User: The target is a flavin reductase-like domain-containing protein from Actinomycetes, and the binder is a nanobody. Where do they meet?

Target sequence: MDISDWPPLGVTAFTEAMAGHAASVAVITTRTPDGKACGLLVSTLCSYSVDPPSVLFAVGRSARSYPALTGCAAFGVHLLDRGHRELADIFAGRVDDKFAAVAWRWHGPVPRLDGVPQFLTCRTRRVVPDGDHAVMIGGVVALETDDDTGPVRDDPLIYYRRRLGSWETVFGDSRSGALTD

Starting nanobody: QVQLQESGGGLVQAGGSLRLSCAASGGTFSDYYMAWFRQAPGKAREFAAGISSTGAATDYEDSVKGRFTISRDNAKNTMYLQMNSLKPEDTAVYYCAAGGLRLFNYDYSEDDYEYWGKGTQVTVSS

The two are predicted to dock like this:
């Protein structure tokens, strides 16, 4: 039987398998055509290239932010850590006005959420619609940090088994009290 | 192993209010995304309201927005649904559900929830 004749895997089996694949999460933000802030939580952000510096992520056609993201010239990327669980909940949900629930400001062409130290400004390079999603590819043009005195973040916010948690919650690390790197 | 028990249903006249409660036992309540679903006679069970594990995010089906308020008290392992300005079309069995977060832009469907209560009847007379 040619592989082109193979039926797709059932959705439940697929989503159960992928729930066991740990992923970091990010909030993507942009400006709508009518000048409003919008954004969503993704687990699909990854570095794409170093020449030039690039990222990609996926956005679903049913997401309210899909038209704004697939049509935008620029977007912001917020790299989340353990302190951002509530922020992640807000951007994963379907709250009518997510930006009324959080502190944020315009940072050039894109919204920047307060309290997230690692922020990338990206220029849209390509939008690849495919099935029920589009893949967004962006060139990274700036890195901003909120806190130049903050400690190194080694505790990313992780999506695993349909829950958000810290590195230690997911992996059980006993690094407290270590004397060497 | 989470058990969910609804209470607070009953008969109420149109324009009235009810408050539903969902008590959870077993497992760690604060890990779960919770929802209320409802099933009118002869119809599929449908999402009514949802709340994130921390309570920071809520979501509502369009026909209940502004009338229903979902909340949770993680210290008491309880979720609530305050239903105001009730209409006869709100008549349904209301189910409490608990599950994990879905990030693939799926709509909140009953397949997203692992644990379910047995339901509580809400009847709104005209």

Reply: The target site includes helical R85, E86, D89 and I90, loop residues R94, D96 and R162, and strand residues Y159, R163 and L164. Numbering is sequential along each chain, with no antibody scheme. All structures and binding effects here are computed predictions, not measurements. Each trial is compared with the parent, the best design so far.

User: What do D59->V and L101->N do to the nanobody?

Reply: They are predicted to impair binding severely. In the parent, CDR2's D59 forms a salt bridge with target R94, while CDR3's L101 rests against target Y159 and L164. The variant has no reliable pose. Losing either the charge pair or the hydrophobic packing could be responsible.

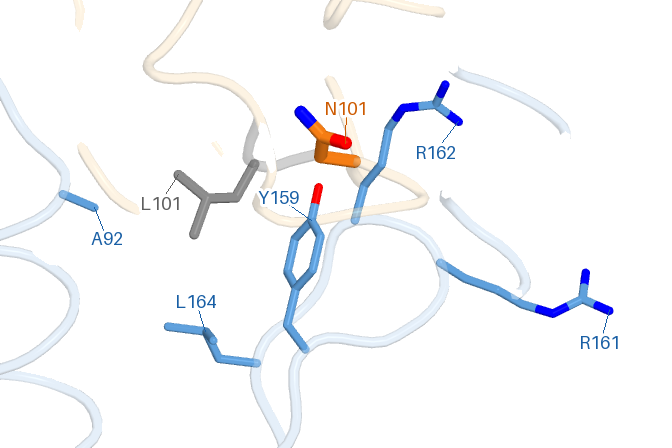
L101->N overlaid on the parent's pose near target Y159 and L164, with the old side chain gray, the new orange and target residues blue. Only one of the repeated predictions is pictured each time, with dashes for its possible hydrogen bonds; the discussion ignores those that don't recur across predictions.

User: What about S52->A?

Reply: Predicted affinity is essentially unchanged, so the parent stays. This CDR2 residue loses its hydrogen bond to target D89 but still touches it. Neighboring binder S53 gains a bond to D89, which may compensate.

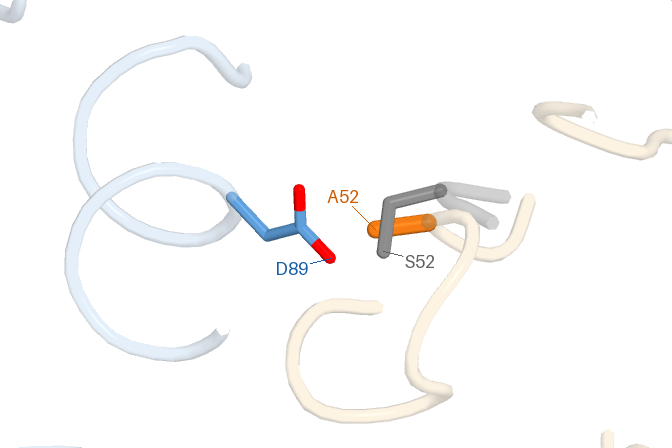
S52->A beside target D89.

User: And S30->M with L101->D?

Reply: Predicted affinity decreases sharply, and the nanobody cannot be placed with confidence. In the parent, the backbone of CDR1's S30 hydrogen-bonds to target R85. Putting a charge into L101's hydrophobic contact is plausibly costly, though methionine may contribute.

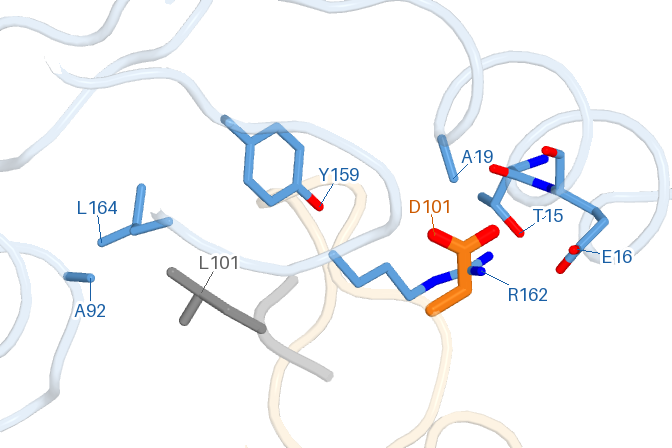
L101->D overlaid on the parent's pose near target Y159, R162 and L164.

User: How do D31->R and L103->W fare?

Reply: The variant is a much poorer predicted binder, with no dependable pose. The parent's D31 lies against target R163, and L103 against target S43 and Y159. Arginine could bring charge repulsion, and tryptophan could be too bulky.

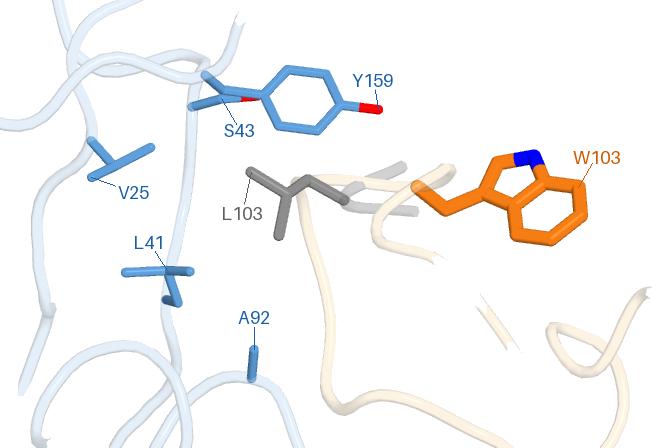
L103->W among target L41, S43 and Y159.

User: Suppose S52->A comes with E114->D?

Reply: The pair is predicted to improve binding, and both changes carry forward. A52 again touches target D89 while binder S53 bonds to it. Since S52->A alone is neutral, the difference points to E114->D or the combination. Neither residue at CDR3 position 114 keeps a target contact, so the contacts leave the gain unexplained.

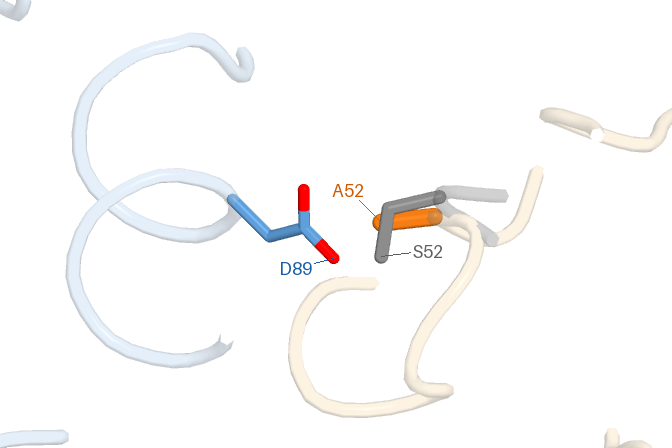
S52->A next to target D89.

User: What does S53->N do?

Reply: It is expected to reduce affinity greatly. The parent's serine hydrogen-bonds to target R85 and D89, whereas asparagine yields no reliable pose. Asparagine is also polar, so its larger size or different geometry is the likelier problem.

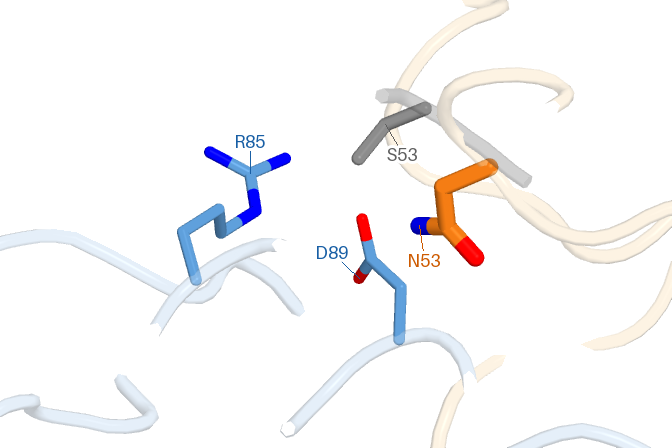
S53->N with target R85 and D89.

User: And A52->S together with L101->M?

Reply: This variant is inferior by the score. S52 regains its hydrogen bond to target D89, though binder Y33 stops packing there. M101 keeps leucine's backbone bonds to target Y159 and R162 and its packing with Y159 and L164, but loses contact with A92. Branched leucine may fit better, although the two effects are not separated.

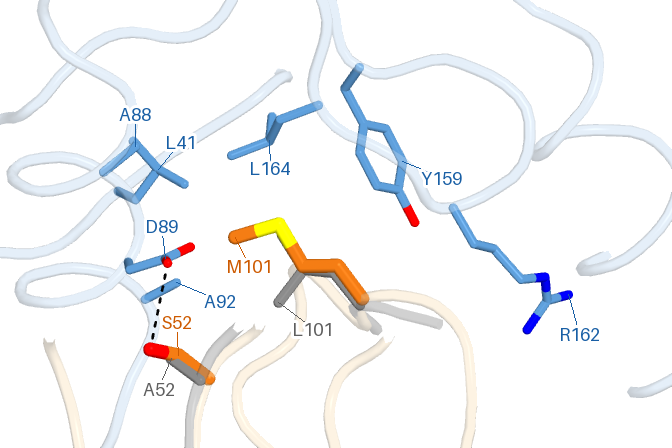
L101->M and A52->S with target D89, A92, Y159 and L164.

User: What happens with S53->H and D107->Y?

Reply: Predicted affinity decreases steeply, leaving the pose uncertain. The changes remove the serine that bonds to target R85 and D89 and the CDR3 aspartate that pairs with target R94. Crowding at 53 would fit the asparagine result, but the lost salt bridge may also matter.

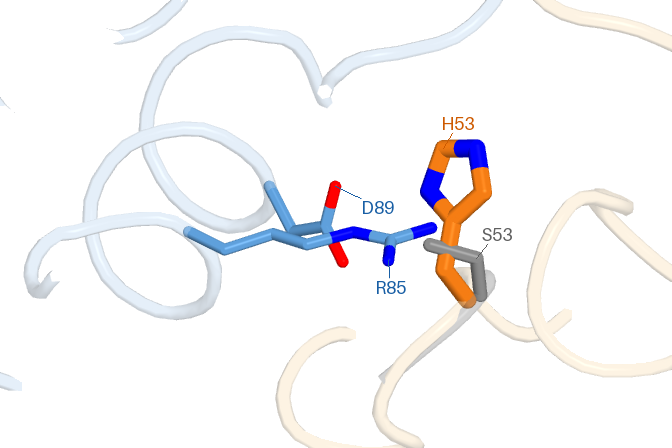
S53->H overlaid on the parent's pose beside target R85 and D89.

User: How about Y33->F and N105->Y?

Reply: Together they are predicted to impair binding. CDR1's Y33 hydrogen-bonds to target D89 and packs against it, while phenylalanine, lacking the hydroxyl, only grazes it. Binder position 105 has marginal contact either way, so the hydroxyl is a plausible but unproven cause.

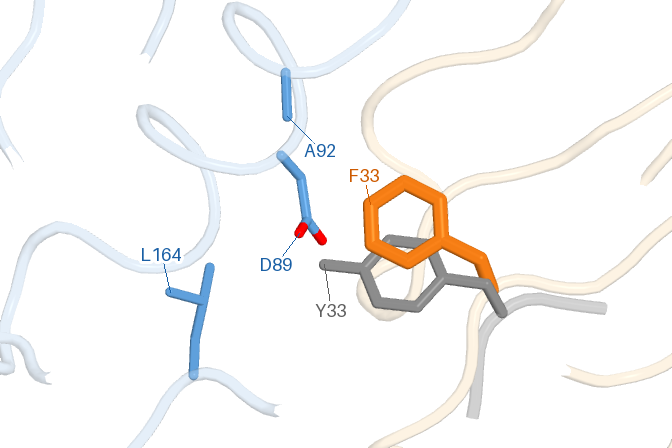
Y33->F near target D89, A92 and L164.

User: What of S30->E with A52->K?

Reply: They make a far poorer predicted binder that lacks a trustworthy pose. Lysine might pair with target D89, but it is probably too long for the space A52 occupies. Glutamate could also disturb S30's backbone bond to target R85.

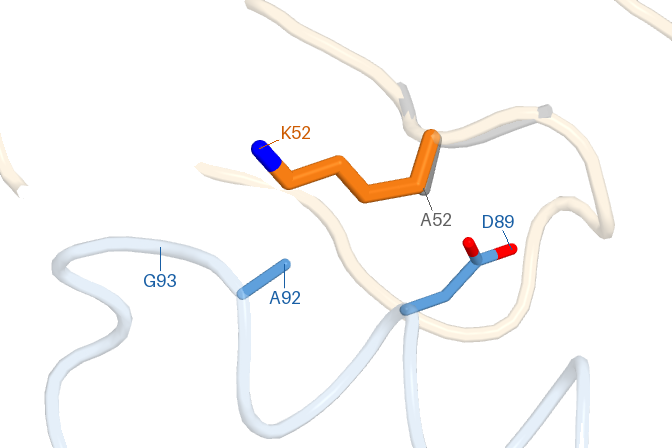
A52->K beside target D89, A92 and G93.

User: And Y106->D plus S109->T?

Reply: Predicted affinity increases, and this becomes the parent. In CDR3, Y106 only brushes target R94, whereas D106 makes a backbone hydrogen bond to it and rests against target S62. A small acidic residue may suit the arginine's surroundings. Binder position 109 has no lasting contact before or after, but an indirect contribution remains possible.

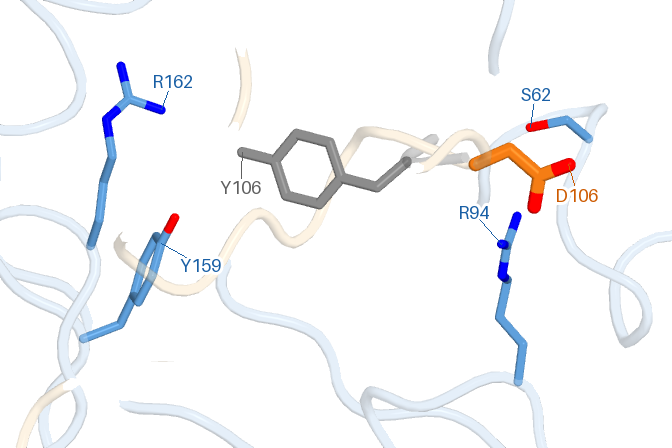
Y106->D with target S62 and R94.

User: What does F104->Y do?

Reply: Predicted binding stays about level, so F104 is retained. Tyrosine gives up phenylalanine's contact with target H133, and binder D106 stops packing against target S62. Those contacts apparently contribute little.

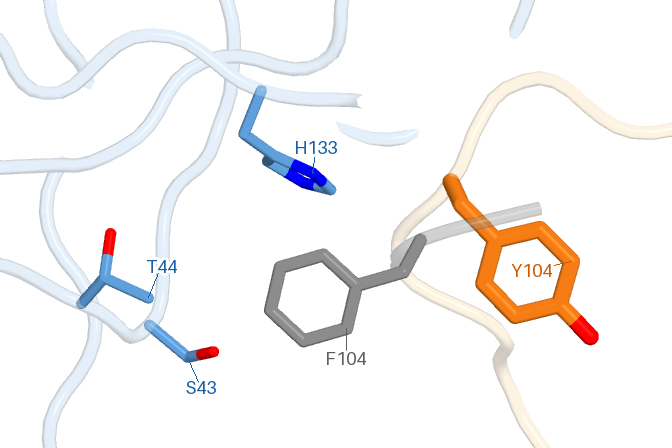
F104->Y near target S43, T44 and H133.

User: How do R102->Y and Y108->D turn out?

Reply: They are expected to reduce affinity strongly, and no dependable pose emerges. In the parent, R102 sits near the like-charged target R162, and Y108 leans on target R94. Any relief from repulsion may be outweighed by lost aromatic packing, or tyrosine may fit poorly at 102.

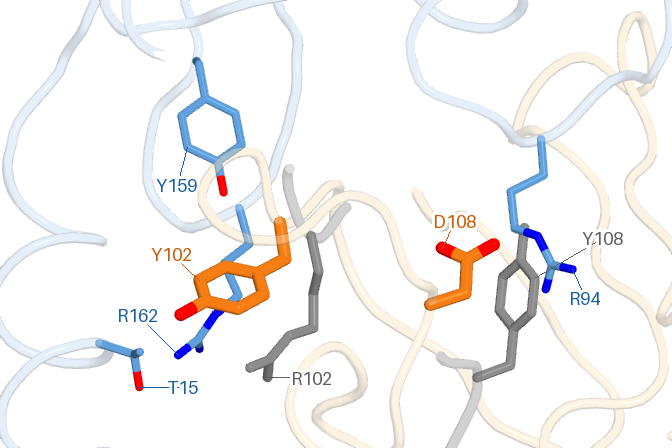
R102->Y and Y108->D with target R94, Y159 and R162.

User: What about S53->A?

Reply: It is expected to enhance affinity and joins the parent. Alanine gives up serine's hydrogen bonds to target R85 and D89 and hardly reaches either, while binder Y32 gains a hydrogen bond to target R163. Alongside the asparagine and histidine results, this suggests that small size matters more here than hydrogen bonding.

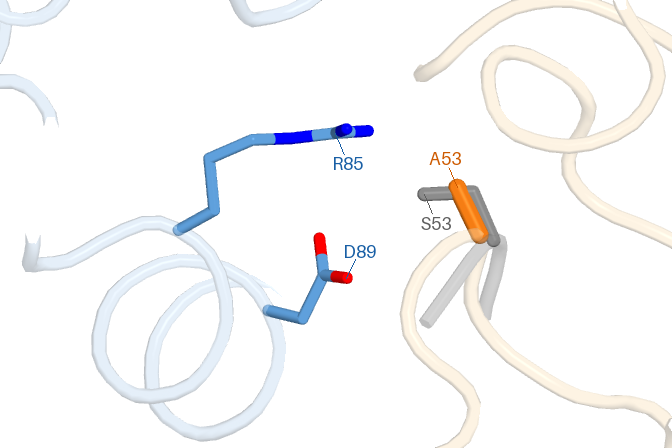
S53->A beside target R85 and D89.

User: And D31->E with D106->H?

Reply: The result is a poorer predicted binder. E31 preserves D31's packing and salt bridge with target R163. D106 only skims target S62 and R94 in this parent, while H106 hydrogen-bonds to S62 and makes a backbone bond to R94. The contacts do not explain the decline.

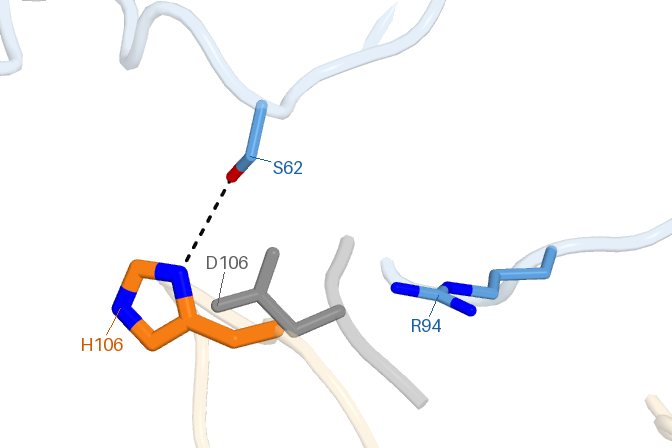
D106->H with target S62 and R94.

User: What happens with Y32->R?

Reply: Predicted affinity decreases greatly. Tyrosine's hydrogen bond to target R163 gives way to two positive charges close together. The pose shifts, binder S30 loses its bond to target R85, and binder Y33 loses its hold on target D89. Repulsion probably displaces CDR1, and new packing elsewhere does not make up for it.

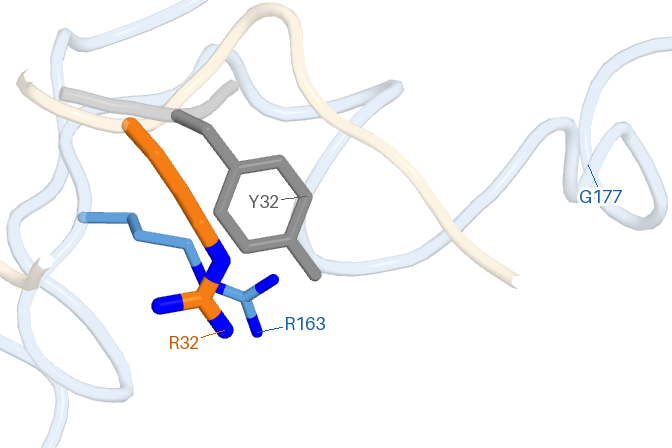
Y32->R near target R163 and G177.

User: Which design is best overall?

Reply: The one carrying S52->A, S53->A, Y106->D, S109->T and E114->D. It is a far better predicted binder than the start, with a confidently modelled interface.

Final nanobody: QVQLQESGGGLVQAGGSLRLSCAASGGTFSDYYMAWFRQAPGKAREFAAGIAATGAATDYEDSVKGRFTISRDNAKNTMYLQMNSLKPEDTAVYYCAAGGLRLFNDDYTEDDYDYWGKGTQVTVSS

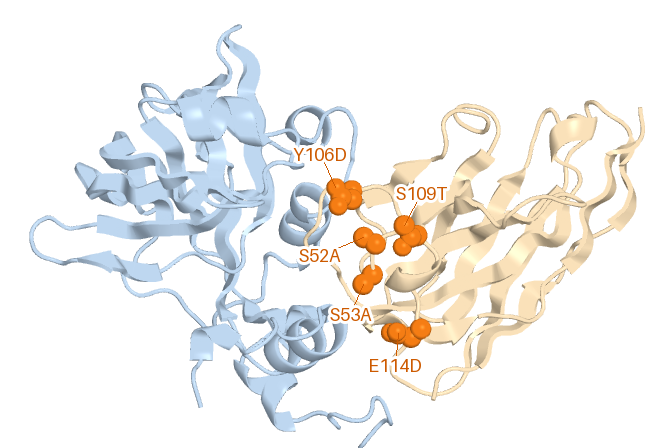
The whole final complex, with the target pale blue, the binder pale orange and side chains that differ from the start as orange spheres.

User: What does this target want from a binder?

Reply: Around target D89, the predictions favor hydrogen bonds from binder Y33 and T54, with small residues at 52 and 53, particularly alanine at 53. Against target Y159, they favor leucines at binder 101 and 103, with L101 also covering target L164 and bonding through its backbone to Y159 and R162.

The favored design also complements the target's charges. Binder D31 and Y32 meet target R163, binder D59, D107 and Y108 surround target R94, and framework K65 pairs with target D96. Several of these preferences rest on paired changes, and those for T54 and K65 on contacts alone.

The predictions argue most directly against enlarging binder position 53 or placing a positive charge at 32. More tentatively, they disfavor bulk at 52 or 103, polar side chains at 101, and removing the acidic or aromatic partners of target R94.